# Substitutions in a minibinder against an actinomycete protein-tyrosine-phosphatase

The target was a protein-tyrosine-phosphatase from Actinomycetes, possibly one domain of a larger protein. The site was a mostly helical surface where a nonpolar patch lay beside a stretch rich in charged side chains. The structures and effects on binding described here were computed, so they are plausible estimates that no experiment has checked.

Target sequence: MTVVTFVCRTNSGKSQMAAAVLRGLAVDGVRVHSAGTEPGDALNGLAVDALAERGYSVEGESPKPLTPELIDASDIVVFLGSEAEADLPEDVASERWVIVEPSSVGVDGAKRMALVLDHIEARVRRLSASLSA

Starting binder: MLEELKKMFEKMPKEVKNVLKTLVKEYLELLDEKFKEEIVKLISKRAKLSKEEAEKMIEVIIEEIKKEQ

Folding the sequences together gives this model.
Amino acid sequence: MTVVTFVCRTNSGKSQMAAAVLRGLAVDGVRVHSAGTEPGDALNGLAVDALAERGYSVEGESPKPLTPELIDASDIVVFLGSEAEADLPEDVASERWVIVEPSSVGVDGAKRMALVLDHIEARVRRLSASLSA
Amino acid sequence: MLEELKKMFEKMPKEVKNVLKTLVKEYLELLDEKFKEEIVKLISKRAKLSKEEAEKMIEVIIEEIKKEQ
């Protein structure tokens, strides 16, 4: 059993999307969590819509804190973006994904979120391939 | 055609160029073909280019990235 935890600042968008994608791939022996260093009040509606459009589920999910218990349960922690930081034990592997932020380039909110999700999917596909090896 | 695409890219707003470079850099790191397909669609729509022209634009952007190294 490999435990993967995705972390961003609010756990309302990027980390929820990454978790939903990896859960949707249903990789054998992989358990998925997500958390925030400063959890928000609710999931990002555009993120939820983008996930639903592609058949991913966030049923039962809400923003939640990155706790010491969750860190200790994790085999790998993946940070999304530069805003989330946490001290990790040496036996917890970590990666950092800087996800594209195209909001300033004239794409609308739904198309912007779709591009963010495309990027997250590509990163999750590579991660899942490494977990299946 | 490549010189015309290079001039077109150079004339794009700086923020647009930066986003496209970021996406192409990530494609080069990941080598994920589904991700490349989405970059092609974005370029085609934004620059009003055919699919083939958008693919060539990616080559132009790769060359610009190499100049930065």

Below, residues numbered 100 and up belong to the target, and lower numbers to the 69-residue binder. From the binder's second helix, V19 and L23 covered the nonpolar patch of V100, P102, V105 and L115. Further along, E26, E29 and the loop residue D32 formed salt bridges with R123, R126 and R125, respectively. From the third helix, F35 lay against D118, H119 and A122.

Each variant was made from, and compared with, the best design so far, called the template.

## L23S, E38V and R46E

In the presence of L23S, E38V and R46E, predicted binding was greatly diminished. L23 had rested on V100 and L115, whereas the small, polar serine only grazed V100. In the third helix, V38 removed a negative charge near D118 and reached L115, while E46 touched V105 without the arginine's hydrogen bond to its backbone.

The binder shifted, and V19 lost P102 and V105. Poorer coverage of the nonpolar patch may explain the result, but no substitution could be blamed individually.

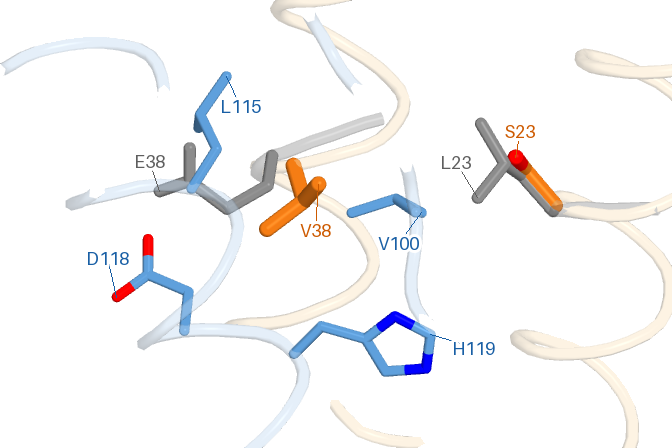
E38V and L23S near target V100, L115, D118 and H119, with the old binder overlaid on the new pose, old side chains gray, new ones orange and target residues blue. In every panel, a dashed line is a polar contact in that particular model; some don't hold up in repeat predictions, and the text doesn't count them.

## V16G

Under V16G, the computed affinity fell sharply. V16, in the second helix, had only brushed V105, yet with glycine the binder had no reliable placement. So light a contact hardly explains this. Glycine's flexibility and lack of a side chain may have destabilized the helix.

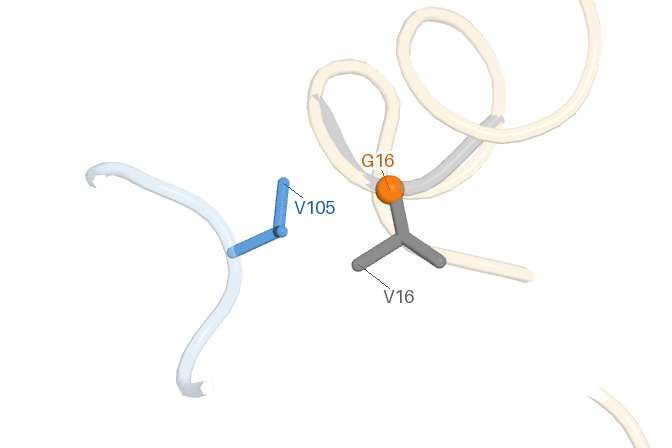
V16G near target V105, overlaid on the template's pose.

## F35D

The modelled effect of F35D on target engagement was a large reduction. The phenylalanine ring had spread across D118, H119 and A122, and with aspartate no convincing complex emerged. The substitution removed a broad nonpolar surface and would have put a negative charge beside D118, both plausible costs.

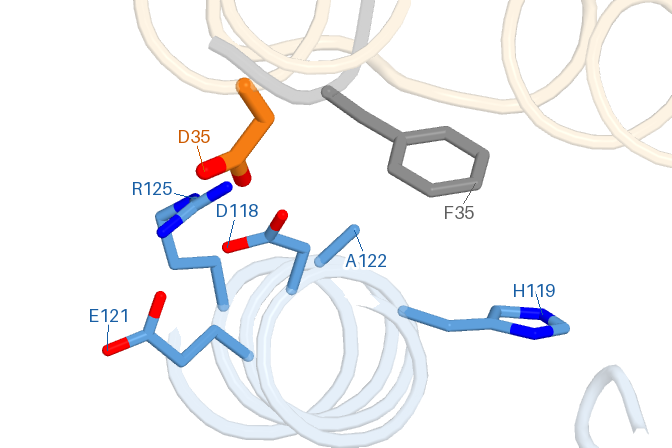
F35D near target D118, H119, A122 and R125, overlaid on the template's pose.

## L30E

The L30E variant's predicted grip was about the same as the template's. L30, late in the second helix, had lain against A122, R123 and R126. Glutamate instead formed a salt bridge with R123, in a different pose. Arginines offer both nonpolar stems and charged tips, so one kind of contact may have compensated for the other. The starting design remained the template.

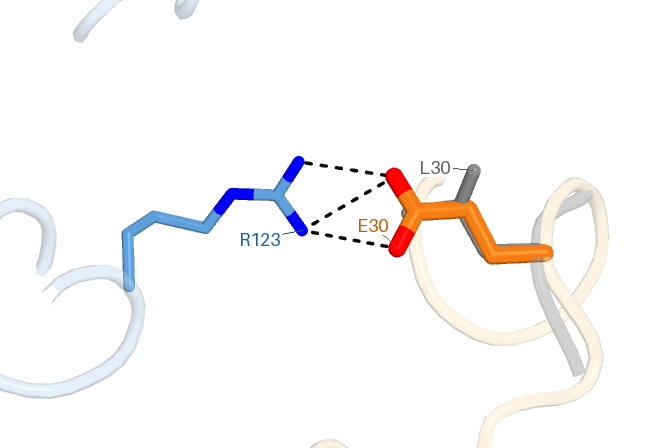
L30E near target R123, with the old binder overlaid on the new pose.

## V19F

With V19F present, predicted binding was enhanced. Valine had reached P102 and V105; phenylalanine kept both and added V100 and L115, although L23 gave up its own contact with L115. The larger ring probably filled the patch more completely, tying its four residues to one side chain. This variant became the template.

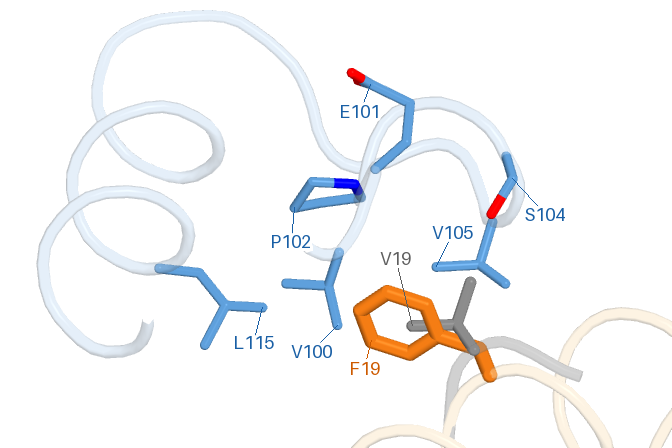
V19F among target V100, P102, V105 and L115.

## R46Q

Under R46Q, the expected affinity hardly moved. In the new template, R46 only skimmed V105, and glutamine made no lasting contact with the target. F19 also lost L115, with no evident cost. The arginine seemed dispensable, but the substitution was not kept at this stage.

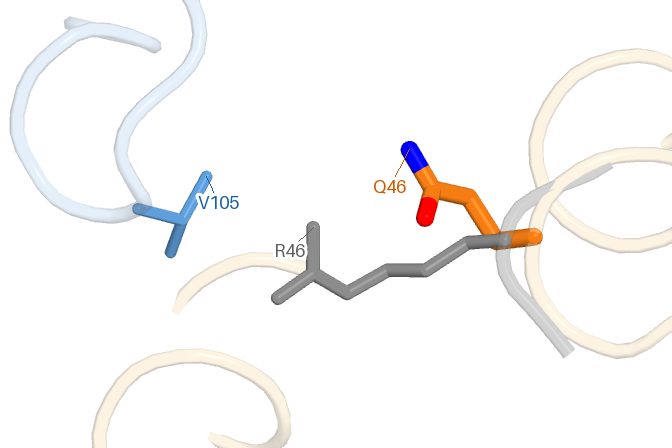
R46Q near target V105.

## L31K

L31K greatly reduced modelled engagement. L31, in the loop between the second and third helices, had no persistent target contact, yet the lysine variant could not be placed with confidence. Interface contacts did not explain this. The leucine may have supported the binder's own fold, a job poorly suited to a charged side chain.

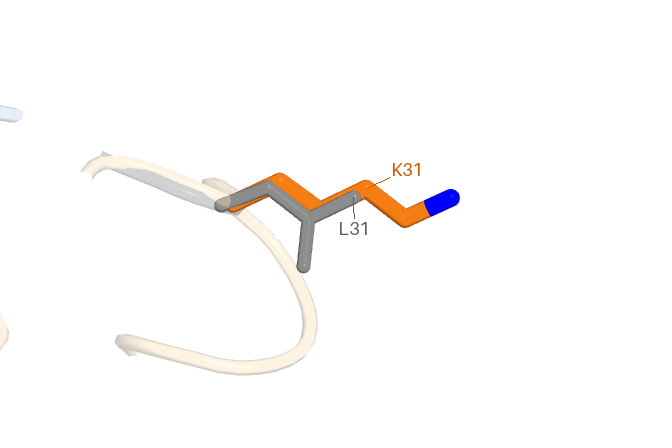
L31K overlaid on the template's pose, with no target residue close enough to be drawn.

## D32Y

The D32Y variant's grip was predicted to be far looser. D32 had touched A122 and paired with R125, and the tyrosine variant had no dependable pose. A bulky, neutral ring cannot form that salt bridge, and it may also have fitted the loop badly.

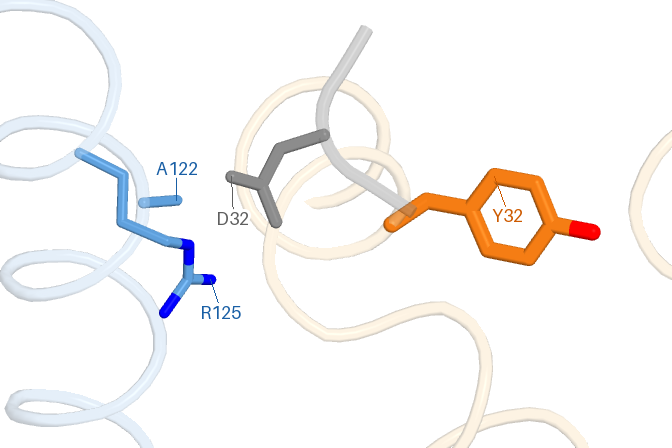
D32Y near target A122 and R125, overlaid on the template's pose.

## F19L, D32L and F35Y

In the presence of F19L, D32L and F35Y, computed binding dropped steeply, and no credible pose remained. Leucine offered less surface than F19 to the nonpolar patch, L32 removed the charge that paired with R125, and Y35 added a hydroxyl to the ring facing D118, H119 and A122. Any of these could have contributed.

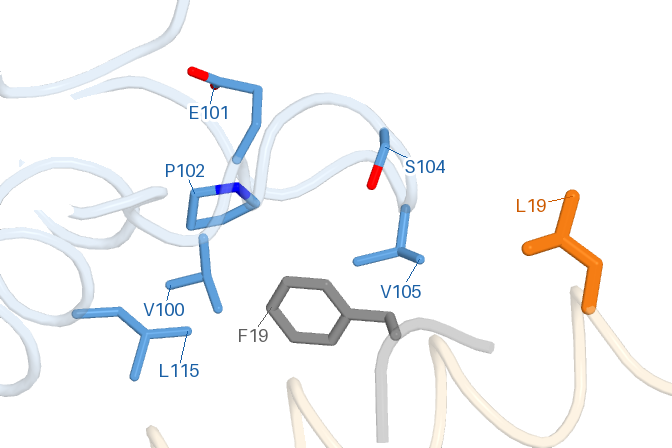
F19L near target V100, P102, V105 and L115, overlaid on the template's pose.

## F35Y

Under F35Y alone, the predicted affinity moved far downward. Tyrosine kept A122 but exchanged D118 and H119 for R123 and R126. The whole binder shifted, with F19 leaving P102 and V105 for D118 and H119, and L23 losing V100. Tyrosine differs from phenylalanine by just a hydroxyl, which suggests that the original position had little room for extra length or polarity.

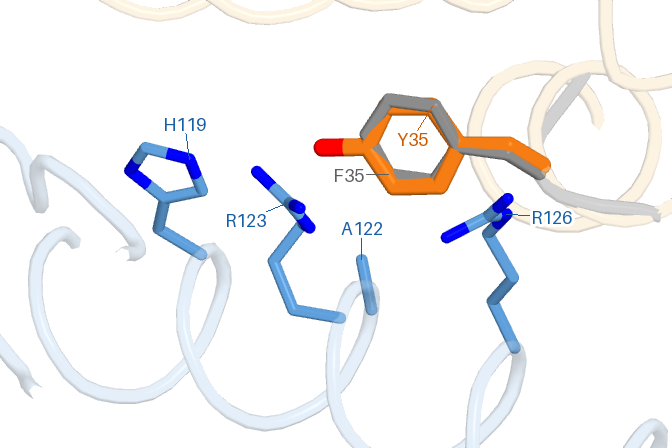
F35Y near target H119, A122, R123 and R126, with the old binder overlaid on the new pose.

## N18E, E38S and R46Q

Together, N18E, E38S and R46Q improved modelled engagement. Position 18, in the second helix, made no sustained target contact before or after, and Q46 only grazed V107. The clearest change was at position 38, where glutamate had held a negative charge close to D118. Serine stayed against that aspartate and hydrogen-bonded to it.

Trading repulsion for a hydrogen bond is a likely explanation, especially as R46Q alone had made little difference. However, E38S was never tested separately, and N18E could have acted indirectly. All three substitutions were carried into the new template.

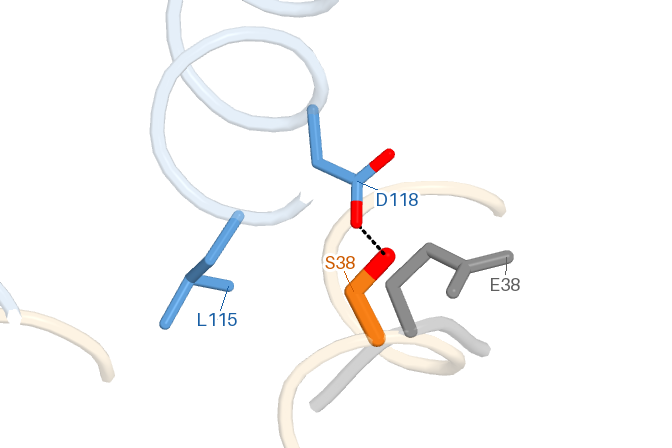
E38S near target L115 and D118.

## F19L, T22K and E26R

With F19L, T22K and E26R, the predicted grip was much looser, and the binder found no trustworthy placement. All three lay in the second helix. F19L shrank the side chain covering the nonpolar patch, and T22K put a charge where threonine had lightly touched V100. E26 had hydrogen-bonded to H119 and paired with R123, so arginine there would have faced a like charge. These possible costs could not be separated.

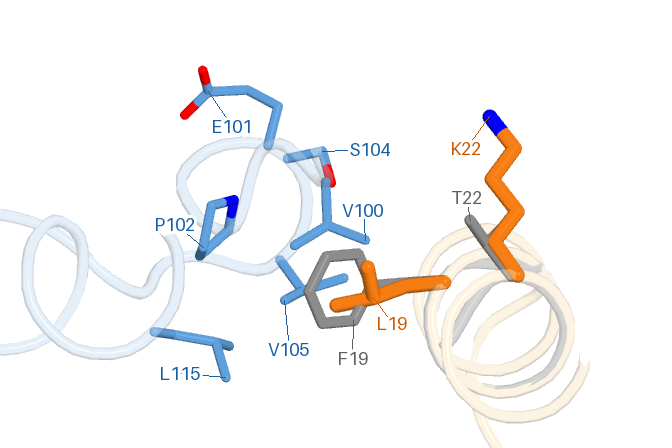
F19L and T22K near target V100, P102, V105 and L115, overlaid on the template's pose.

## E26Q, E29D and L30F

In the presence of E26Q, E29D and L30F, expected binding was much diminished, with no well-defined complex. Glutamine could still offer H119 a hydrogen bond but lacked the charge for R123. Aspartate shortened the reach of position 29, which had bridged R123 and R126, and phenylalanine added bulk where L30 had fitted against those arginines and A122. The combination may have disrupted both charge pairing and fit.

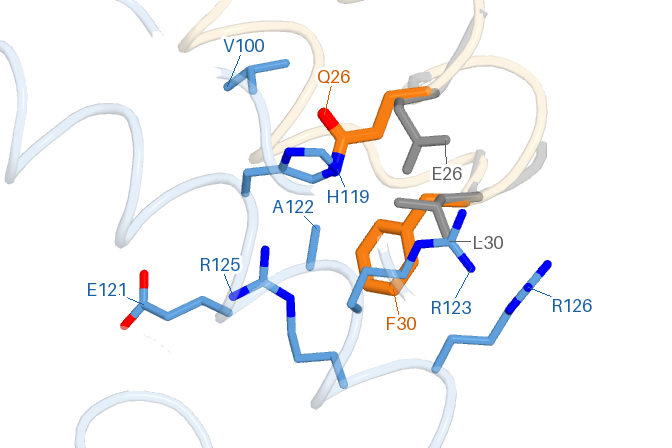
E26Q and L30F near target H119, A122, R123 and R126, overlaid on the template's pose.

## F19V, S38L and Q46K

Under F19V, S38L and Q46K, the computed affinity fell a long way. Of the four residues F19 had covered, valine retained only V105. L38 touched L115 and D118 but could not hydrogen-bond to the aspartate as serine had. K46 gained a hydrogen bond to the V105 backbone, while K34 lost contact with R125. The losses at positions 19 and 38 plausibly outweighed the new contacts, though neither was isolated here.

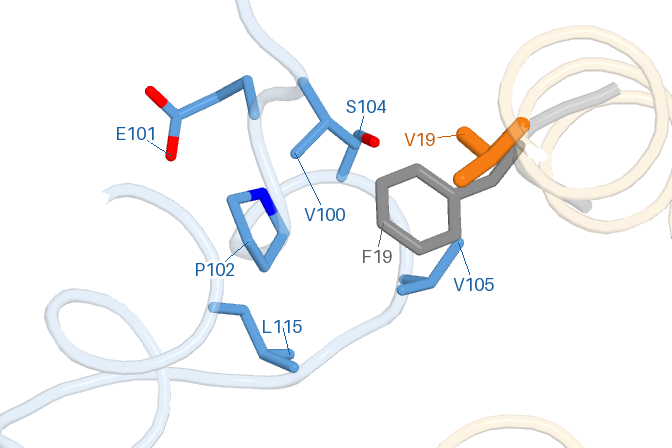
F19V near target V100, P102, V105 and L115.

## E29W

E29W left modelled engagement comparable to the template's. Glutamate's salt bridges with R123 and R126 gave way to tryptophan lying against both, and the backbone hydrogen bond with R126 persisted. Aromatic rings pair well with arginine, which may have made up for the lost charge. The template kept E29.

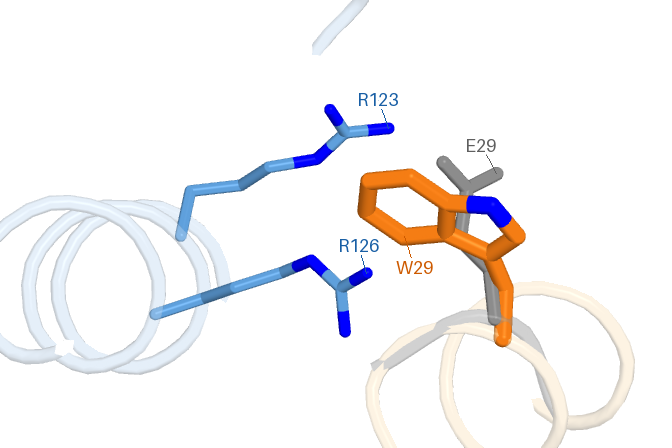
E29W near target R123 and R126.

## F35D

The F35D variant's predicted grip was again far looser, this time against the template carrying F19 and S38. Removing the ring from D118, H119 and A122 once more left no reliable pose. The improvements elsewhere apparently could not replace this contact.

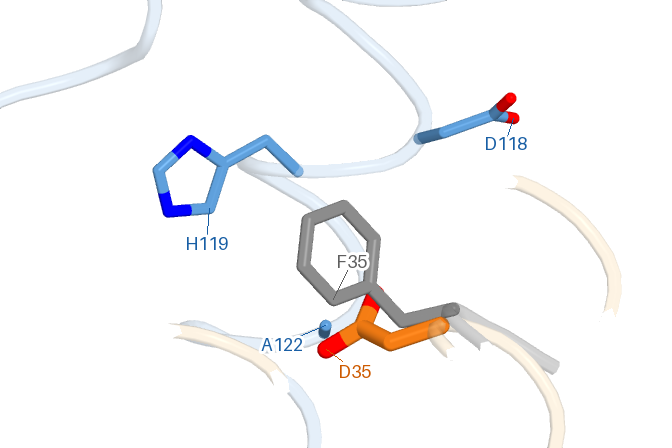
F35D near target D118, H119 and A122, overlaid on the template's pose.

## The best design and the target's preferences

The best design carried N18E, V19F, E38S and R46Q. It was predicted to bind far better than the starting design, with a confidently modelled interface.

Final binder: MLEELKKMFEKMPKEVKEFLKTLVKEYLELLDEKFKESIVKLISKQAKLSKEEAEKMIEVIIEEIKKEQ

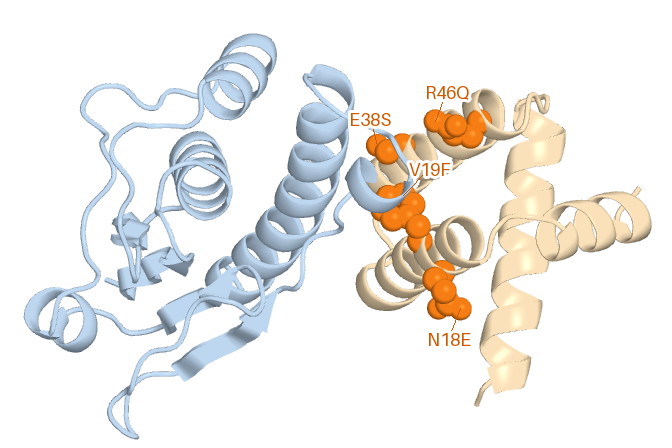
The whole final complex, with the target pale blue, the binder pale orange and side chains that differ from the start as orange spheres.

The predictions favored two phenylalanine anchors. F19 spanned V100, P102, V105 and L115, with V16 and L23 alongside, and F35 covered D118, H119 and A122. Near the target's arginines, they favored keeping D32 opposite R125 and, on the evidence of combined substitutions only, E26 opposite H119 and R123. Beside D118, a small hydrogen-bond donor such as S38 appeared preferable to an acid, although it too was only tested in combination.

There was more latitude at position 29, which accepted tryptophan, at 46, which accepted glutamine, and at 30, which accepted glutamate with a change of pose. The predictions argued against shrinking the side chain at 19, putting a charge or hydroxyl at 35, and replacing the acid at 32 with a bulky neutral residue. They also disfavored glycine at 16 and lysine at 31, where residues with little or no target contact may have been holding the binder in shape.